Interviewer: What surface of the target does the binder cover?

Designer: A stretch of strands and neighbouring loops on a DUF4258 domain-containing protein from an unclassified Synechocystis. The binder, a 76-residue miniprotein, meets it with a helix and two strands. Everything said here about structure and binding comes from computational prediction, not measurement.

Interviewer: The target sequence is: MGKQSTLNQLIQQDANIIPSETITSFNSYKDDNHLQRRQQQRAINTAMIQVALTYGQQDYSHGSVRFTLTDRLLRQSPYAKMTDALRGLRVICQPTITNTQIVTAYWHHQTKQRAR

The starting binder is: MIKYYTLEAKTFLEAAKEAYKIAKEIRKIYGDNISAKFSAEFKGDKTIYIFDIYFKDDPDNPFAIIYVTTKKLKNQ

Here is the predicted structure of the unmutated complex.
């Protein structure tokens, strides 16, 4: 069973996960890493963002909320066995007067580094 | 005179949805002349999301403030 199929099954069983329908702007963000680092990093999809927005460490700055998937939070979540695939994901959200937008999503650290 | 709204929600995205419902009603009155400033306070297992609603030409003096409180999911 592939990693994406495992992630999808975990999401289906997670009563706390936010619905995919609430993610309105995922396709509009850009990965700012140069091409070579992109080739070494997983693509970021809706399922990964659902986990980050549900279980990520929240920080507020300059009108935005940042969600970071740390190793500690992943181990305490239903996604512990997916830690290598999910660690270090950051999602930046900005509420506006009409909606909440995902401003960007990126990997905070390399996949072999501990995410904090 | 500041109008206050106080709500509860389960998640950040639900909190934002509730705030948008209120903002939609306010926009019916004032049109495109208003905007919102978002902030958050993290206090233990609670987060308070704050939406200051203001006229665009007077951003330092909100006329409505929406507070939405959520609890963290830890110890589910």
């Amino acid at each position: 069973m592939g990693k994406q199929s495992t992630l999808n099954q975990l999401i289906q069983q997670d009563a706390n996960i936010i619905p995919s329908e609430t993610i309105t702007s995922f396709n509009s963000y850009k990965d700012d890493n140069h091409l070579q680092r992109r080739q070494q990093q997983r693509a970021i999809n809706t399922a990964m963002i659902q986990v980050a927005l549900t279980y990520g460490q929240q920080d507020y700055s300059h009108g935005s909320v940042r969600f970071t998937l740390t190793d500690r939070l992943l181990r305490q979540s239903p996604y512990a066995k997916m830690t290598d695939a999910l660690r270090g994901l950051r999602v930046i959200c900005q509420p506006t007067i009409t909606n909440t937008q995902i401003v960007t999503a990126y990997w905070h650290h390399q996949t072999k580094q501990r995410a904090r | 005179m500041i109008k206050y709204y106080t709500l509860e929600a389960k998640t950040f995205l639900e909190a934002a949805k509730e705030a948008y419902k209120i903002a939609k009603e306010i926009r019916k009155i004032y049109g495109d002349n208003i905007s919102a400033k978002f902030s958050a306070e993290f206090k233990g297992d609670k987060t308070i999301y704050i939406f200051d609603i203001y006229f665009k030409d007077d951003p330092d003096n909100p006329f409505a403030i929406i507070y939405v409180t959520t609890k963290k999911l830890k110890n589910q």

How do they meet?

Designer: The binder's helix sets Phe12 against target Val65, Phe67, Cys93, Pro95 and Thr100, and Tyr20 along the target loop from Ile97 to Thr100. The binder's second strand, carrying Phe38, Ala40 and Phe42, runs beside target Tyr60.

Interviewer: What happens with Ala40→Ser?

Designer: It is predicted to impair binding greatly. The alanine's methyl group rests against target Tyr60, whereas the serine mutant cannot be placed reliably. A hydroxyl probably costs too much to bury against that ring.

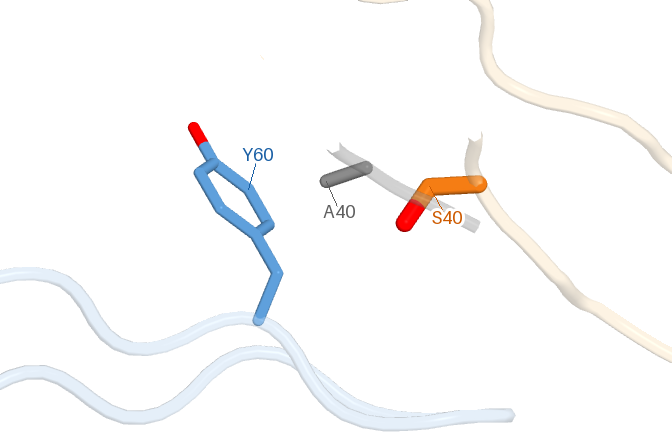
Ala40→Ser beside target Tyr60, with the old side chain gray, the new one orange and the target blue. The close-ups each come from a single predicted structure, whose polar contacts are dashed; the description keeps to bonds found in a majority of the models.

Interviewer: And Phe38→Gln + Ala40→Val + Phe42→His?

Designer: Predicted binding suffers badly, with no dependable arrangement of the complex. All three original residues touch target Tyr60, and Phe38 also reaches Gly63, Val65 and Pro95. Losing two greasy rings may strip that cover, but the changes cannot be judged separately.

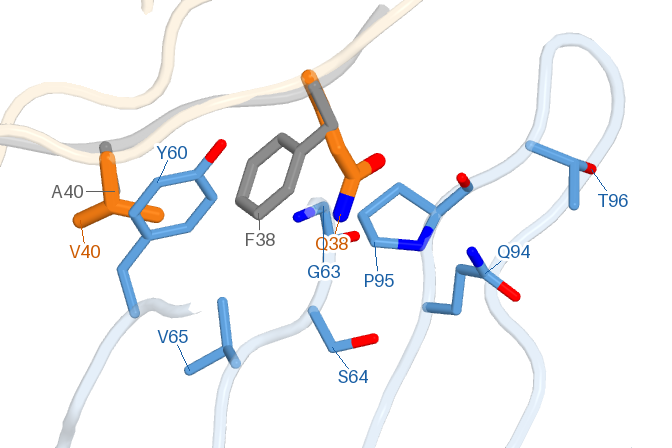
Phe38→Gln + Ala40→Val, laid onto the earlier pose, near target Tyr60, Val65 and Pro95.

Interviewer: What about Phe38→Tyr alone?

Designer: That is predicted to impair binding severely, leaving the binder's position uncertain. Only a hydroxyl is added, so I infer that the niche between target Tyr60, Val65 and Pro95 offers it no room or no partner.

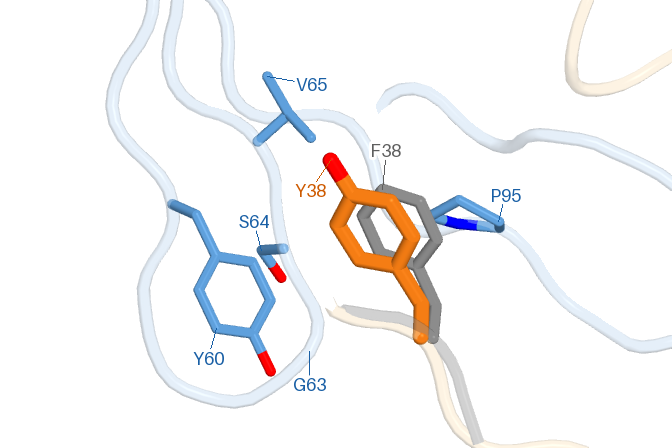
Phe38→Tyr, laid onto the earlier pose, among target Tyr60, Gly63, Val65 and Pro95.

Interviewer: How does Tyr20→Gln fare?

Designer: It is predicted to improve binding greatly, and becomes the best design so far. Tyrosine hydrogen-bonds to target Thr100 and the backbone of Asn99 and Thr100. Glutamine still bonds to Thr100 and the Asn99 backbone, and adds the Thr96 backbone, although binder Arg27 loses its bond to the Ile97 backbone. A flexible amide may suit this loop's exposed polar groups.

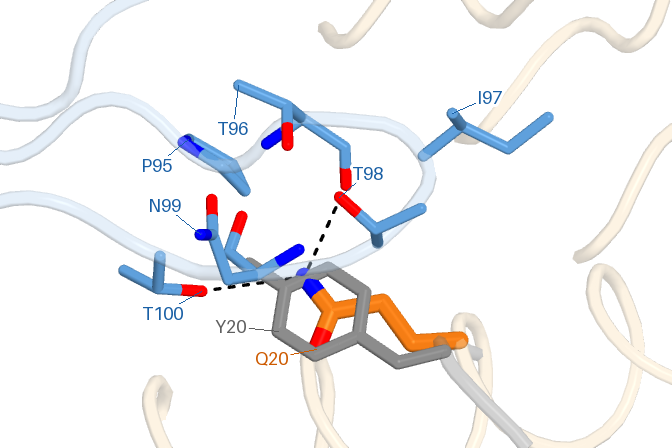
Tyr20→Gln beside target Thr96, Asn99 and Thr100.

Interviewer: With Gln20 in place, what does Phe12→Tyr + Ser39→Lys + Ala40→Val do?

Designer: Binding is predicted to be much impaired, and no trustworthy complex emerges. Phe12 occupies a largely nonpolar patch, while Ser39 and Ala40 touch target Tyr60. A buried hydroxyl or a crowded strand could each be responsible.

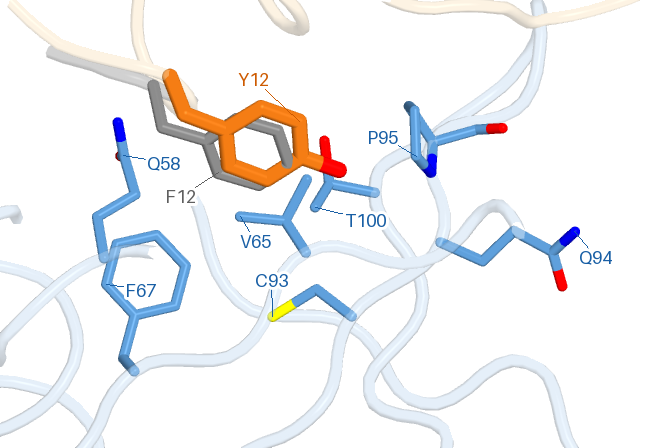
Phe12→Tyr near target Val65, Phe67, Cys93 and Pro95.

Interviewer: And Phe12→Tyr + Leu13→Thr + Leu73→Ile?

Designer: Again a large predicted impairment, without a reliable placement. Leu13 lies against target Ile18, Leu53 and Thr100, while Leu73 only grazes Asn16. The helix becomes more polar where it meets greasy side chains, a plausible cause, though Tyr12 never appears alone.

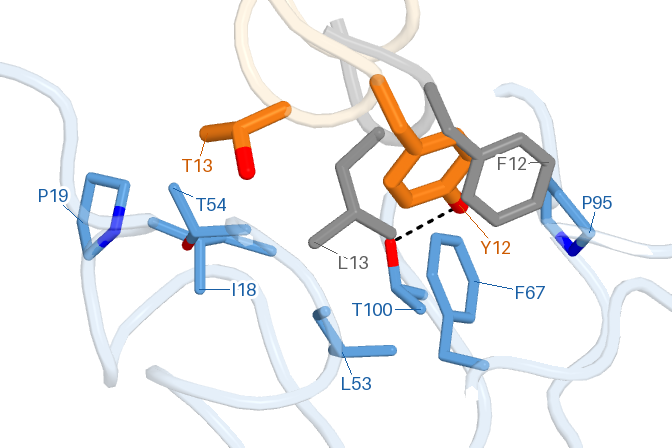
Phe12→Tyr + Leu13→Thr near target Ile18, Leu53 and Phe67.

Interviewer: What comes of Thr6→Phe + Gln20→His + Ala40→Met?

Designer: This mutant is predicted to impair binding. Position 6 stays off the interface, and His20 keeps the bonds to the target backbone but loses the one to Thr100. Met40 extends beyond target Tyr60 to Gln58 and Val65, while binder Phe42 loses Asp59 and Tyr60. The methionine may be displacing its neighbour.

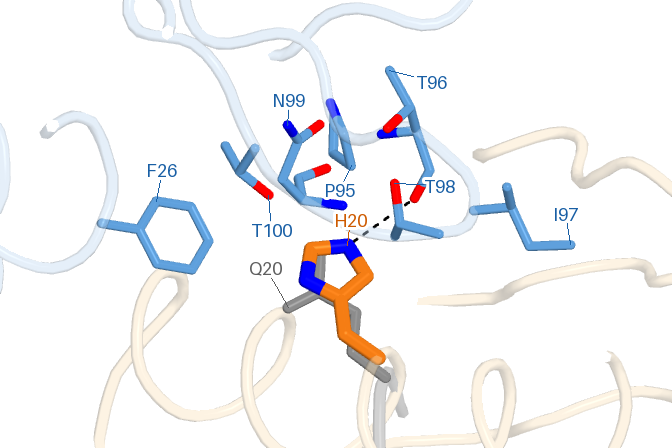
Gln20→His beside target Thr96, Asn99 and Thr100.

Interviewer: How about Gln20→Phe + Phe38→Trp + Tyr49→His?

Designer: It is predicted to impair binding heavily, and the docking becomes unreliable. Phenylalanine cannot make Gln20's hydrogen bonds, tryptophan may overfill Phe38's niche, and histidine may fall short of target Gln58, which Tyr49 bonds to. Any of these could contribute.

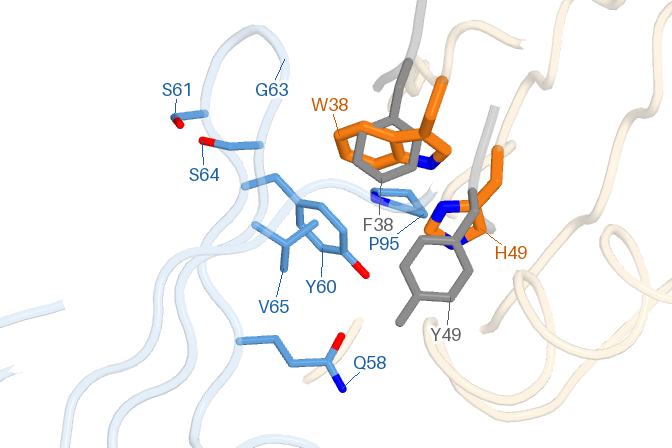
Phe38→Trp + Tyr49→His near target Gln58, Tyr60 and Val65.

Interviewer: What does Asp52→Glu do?

Designer: Predicted binding is essentially unchanged, so Asp52 stays. Neither acid makes lasting contact from the third strand. Binder Leu13 trades target Thr100 for Phe26, with no evident consequence.

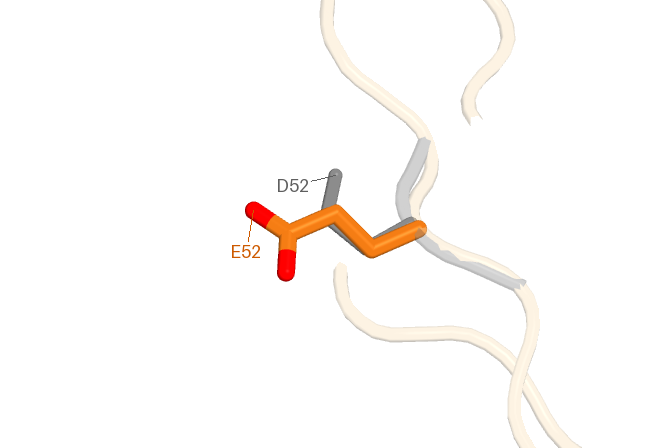
Asp52→Glu, with no target residue close enough to draw.

Interviewer: And Phe38→Ser + Ala40→Ile + Phe42→Gln?

Designer: A large impairment is predicted, with no convincing fit to the target. Both rings flanking target Tyr60 give way to polar side chains, and a branched residue replaces the alanine between them. Together these probably spoil the strand's nonpolar face.

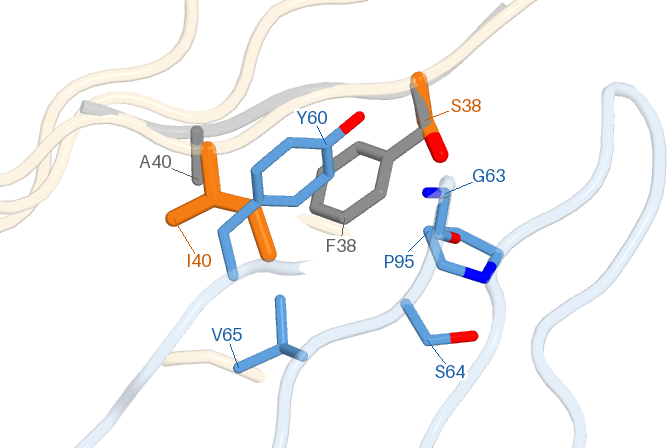
Phe38→Ser + Ala40→Ile, laid onto the earlier pose, near target Tyr60, Val65 and Pro95.

Interviewer: What about Gln20→Phe by itself?

Designer: It is predicted to impair binding sharply. The ring leans on target Ile97 and Thr98, but the hydrogen bonds to Thr96, Asn99 and Thr100 all vanish. That suggests this loop needs a polar partner, and nonpolar contact cannot substitute.

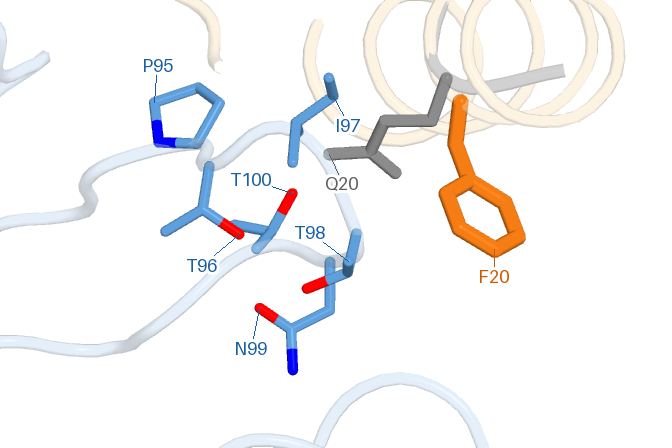
Gln20→Phe beside target Ile97 and Thr98.

Interviewer: What happens with Tyr4→Lys + Thr11→Val + Gln20→Tyr?

Designer: This is predicted to improve binding, and takes over as the best design so far. Val11 touches target Ile18, where threonine had no lasting contact, and binder Lys10 and Leu13 gain Asn16 and Ile23, though Leu13 loses Thr100. Tyr20 restores its original hydrogen bonds, and Lys4 stays clear of the target.

Interviewer: Doesn't that undo the earlier change at position 20?

Designer: It does, so the gain over the start comes from Lys4, Val11 or both. Valine's nonpolar contact is the more obvious explanation, but no mutant separates them, or tests Gln20 alongside them.

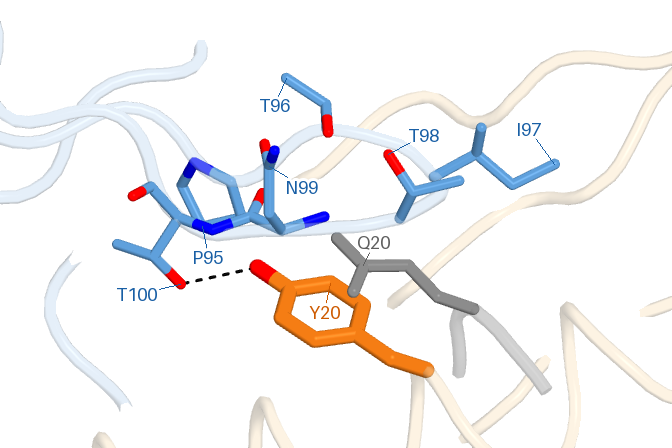
Gln20→Tyr beside target Ile97, Thr98, Asn99 and Thr100.

Interviewer: Building on that design, what does Ser35→Asp do?

Designer: It leaves predicted binding about the same and is not kept. Both residues merely brush target Ile97, so the charge probably remains in solvent.

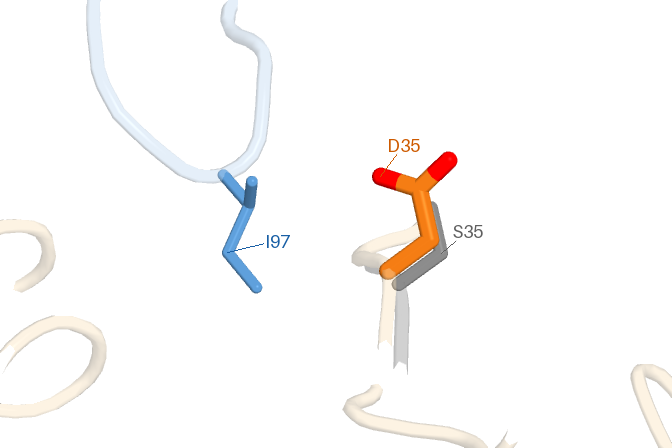
Ser35→Asp near target Ile97.

Interviewer: And Lys56→Ile?

Designer: The prediction hardly moves, and Lys56 remains. Neither side chain engages the target from this loop, so the added greasy surface has nothing there to meet.

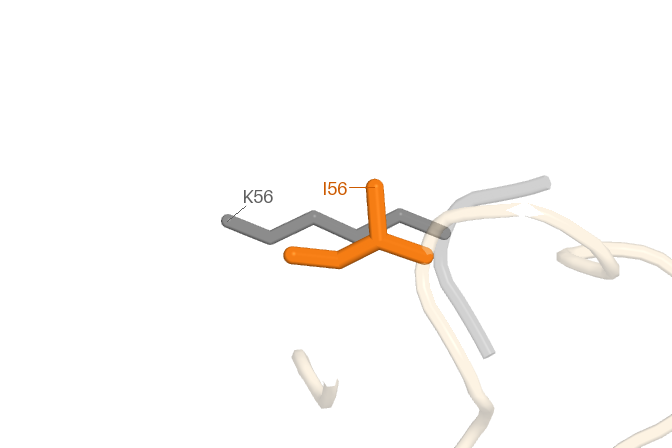
Lys56→Ile, with no target residue close enough to draw.

Interviewer: How does Arg27→Tyr + Ala36→Leu + Phe42→Thr fare?

Designer: It is predicted to impair binding greatly. Tyr27 settles against target Ile97 and Thr98, and Leu36 adds Pro95 and Thr96. But Thr42 only skims Tyr60, where phenylalanine covered Gln58 through Tyr60, and binder Lys10, Val11 and Phe12 lose Asn16, Ile18 and Cys93 respectively. Gains at the loop apparently fail to offset losses elsewhere.

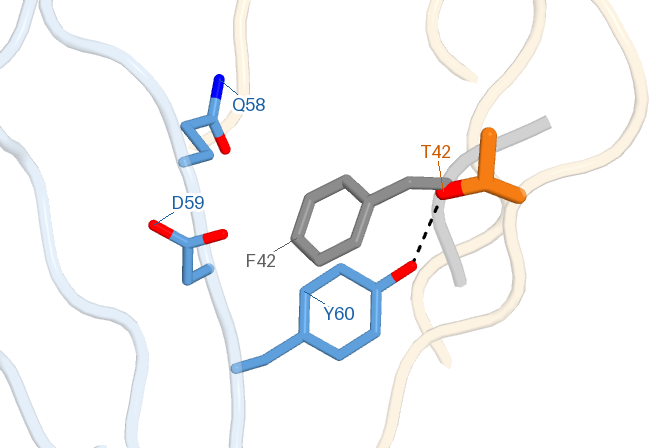
Phe42→Thr beside target Gln58, Asp59 and Tyr60.

Interviewer: What about Ile22→Val?

Designer: Predicted binding holds about level, and the change is dropped. Neither residue at this helix position contacts the target steadily. Binder Val11 picks up target Thr54, without clear benefit.

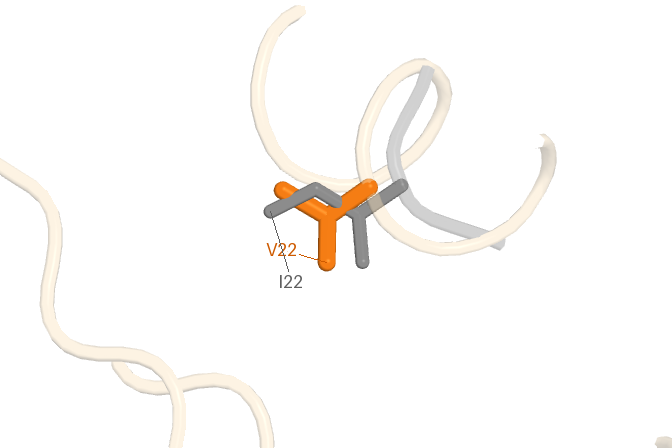
Ile22→Val, with no target residue close enough to draw.

Interviewer: Which design is best overall?

Designer: The one differing from the start by Tyr4→Lys + Thr11→Val. It is predicted to improve binding greatly over the start, with a confidently modelled interface.

Its sequence is: MIKKYTLEAKVFLEAAKEAYKIAKEIRKIYGDNISAKFSAEFKGDKTIYIFDIYFKDDPDNPFAIIYVTTKKLKNQ

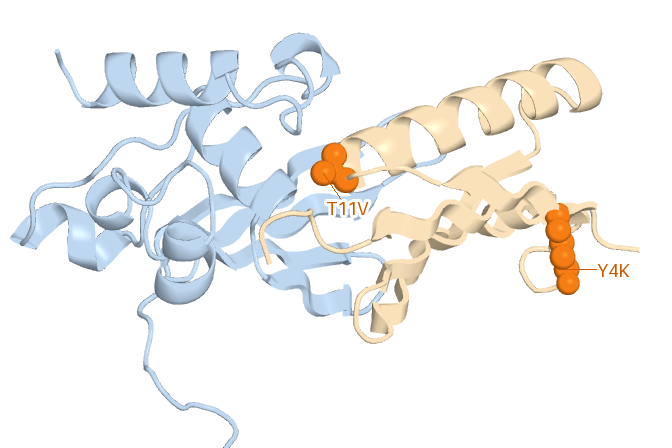
The final complex, with the target pale blue, the binder pale orange and the side chains that differ from the start as orange spheres.

Interviewer: So what does this target want from a binder?

Designer: The predictions favor a close, nonpolar fit around target Tyr60: phenylalanine at binder position 38, whose backbone also hydrogen-bonds to Tyr60, alanine at 40 and probably phenylalanine at 42. The target loop from Thr96 to Thr100 favors a hydrogen-bonding side chain at 20, such as tyrosine or glutamine.

On evidence from combined changes, they also favor Phe12 against target Val65, Phe67 and Pro95, Val11 and Leu13 against Ile18, and Tyr49 bonded to Gln58. They argue against adding a hydroxyl at 38 or 40, against phenylalanine at 20 and, less certainly, against extra bulk along the second strand. The changes tried at 22, 35, 52 and 56 make little predicted difference.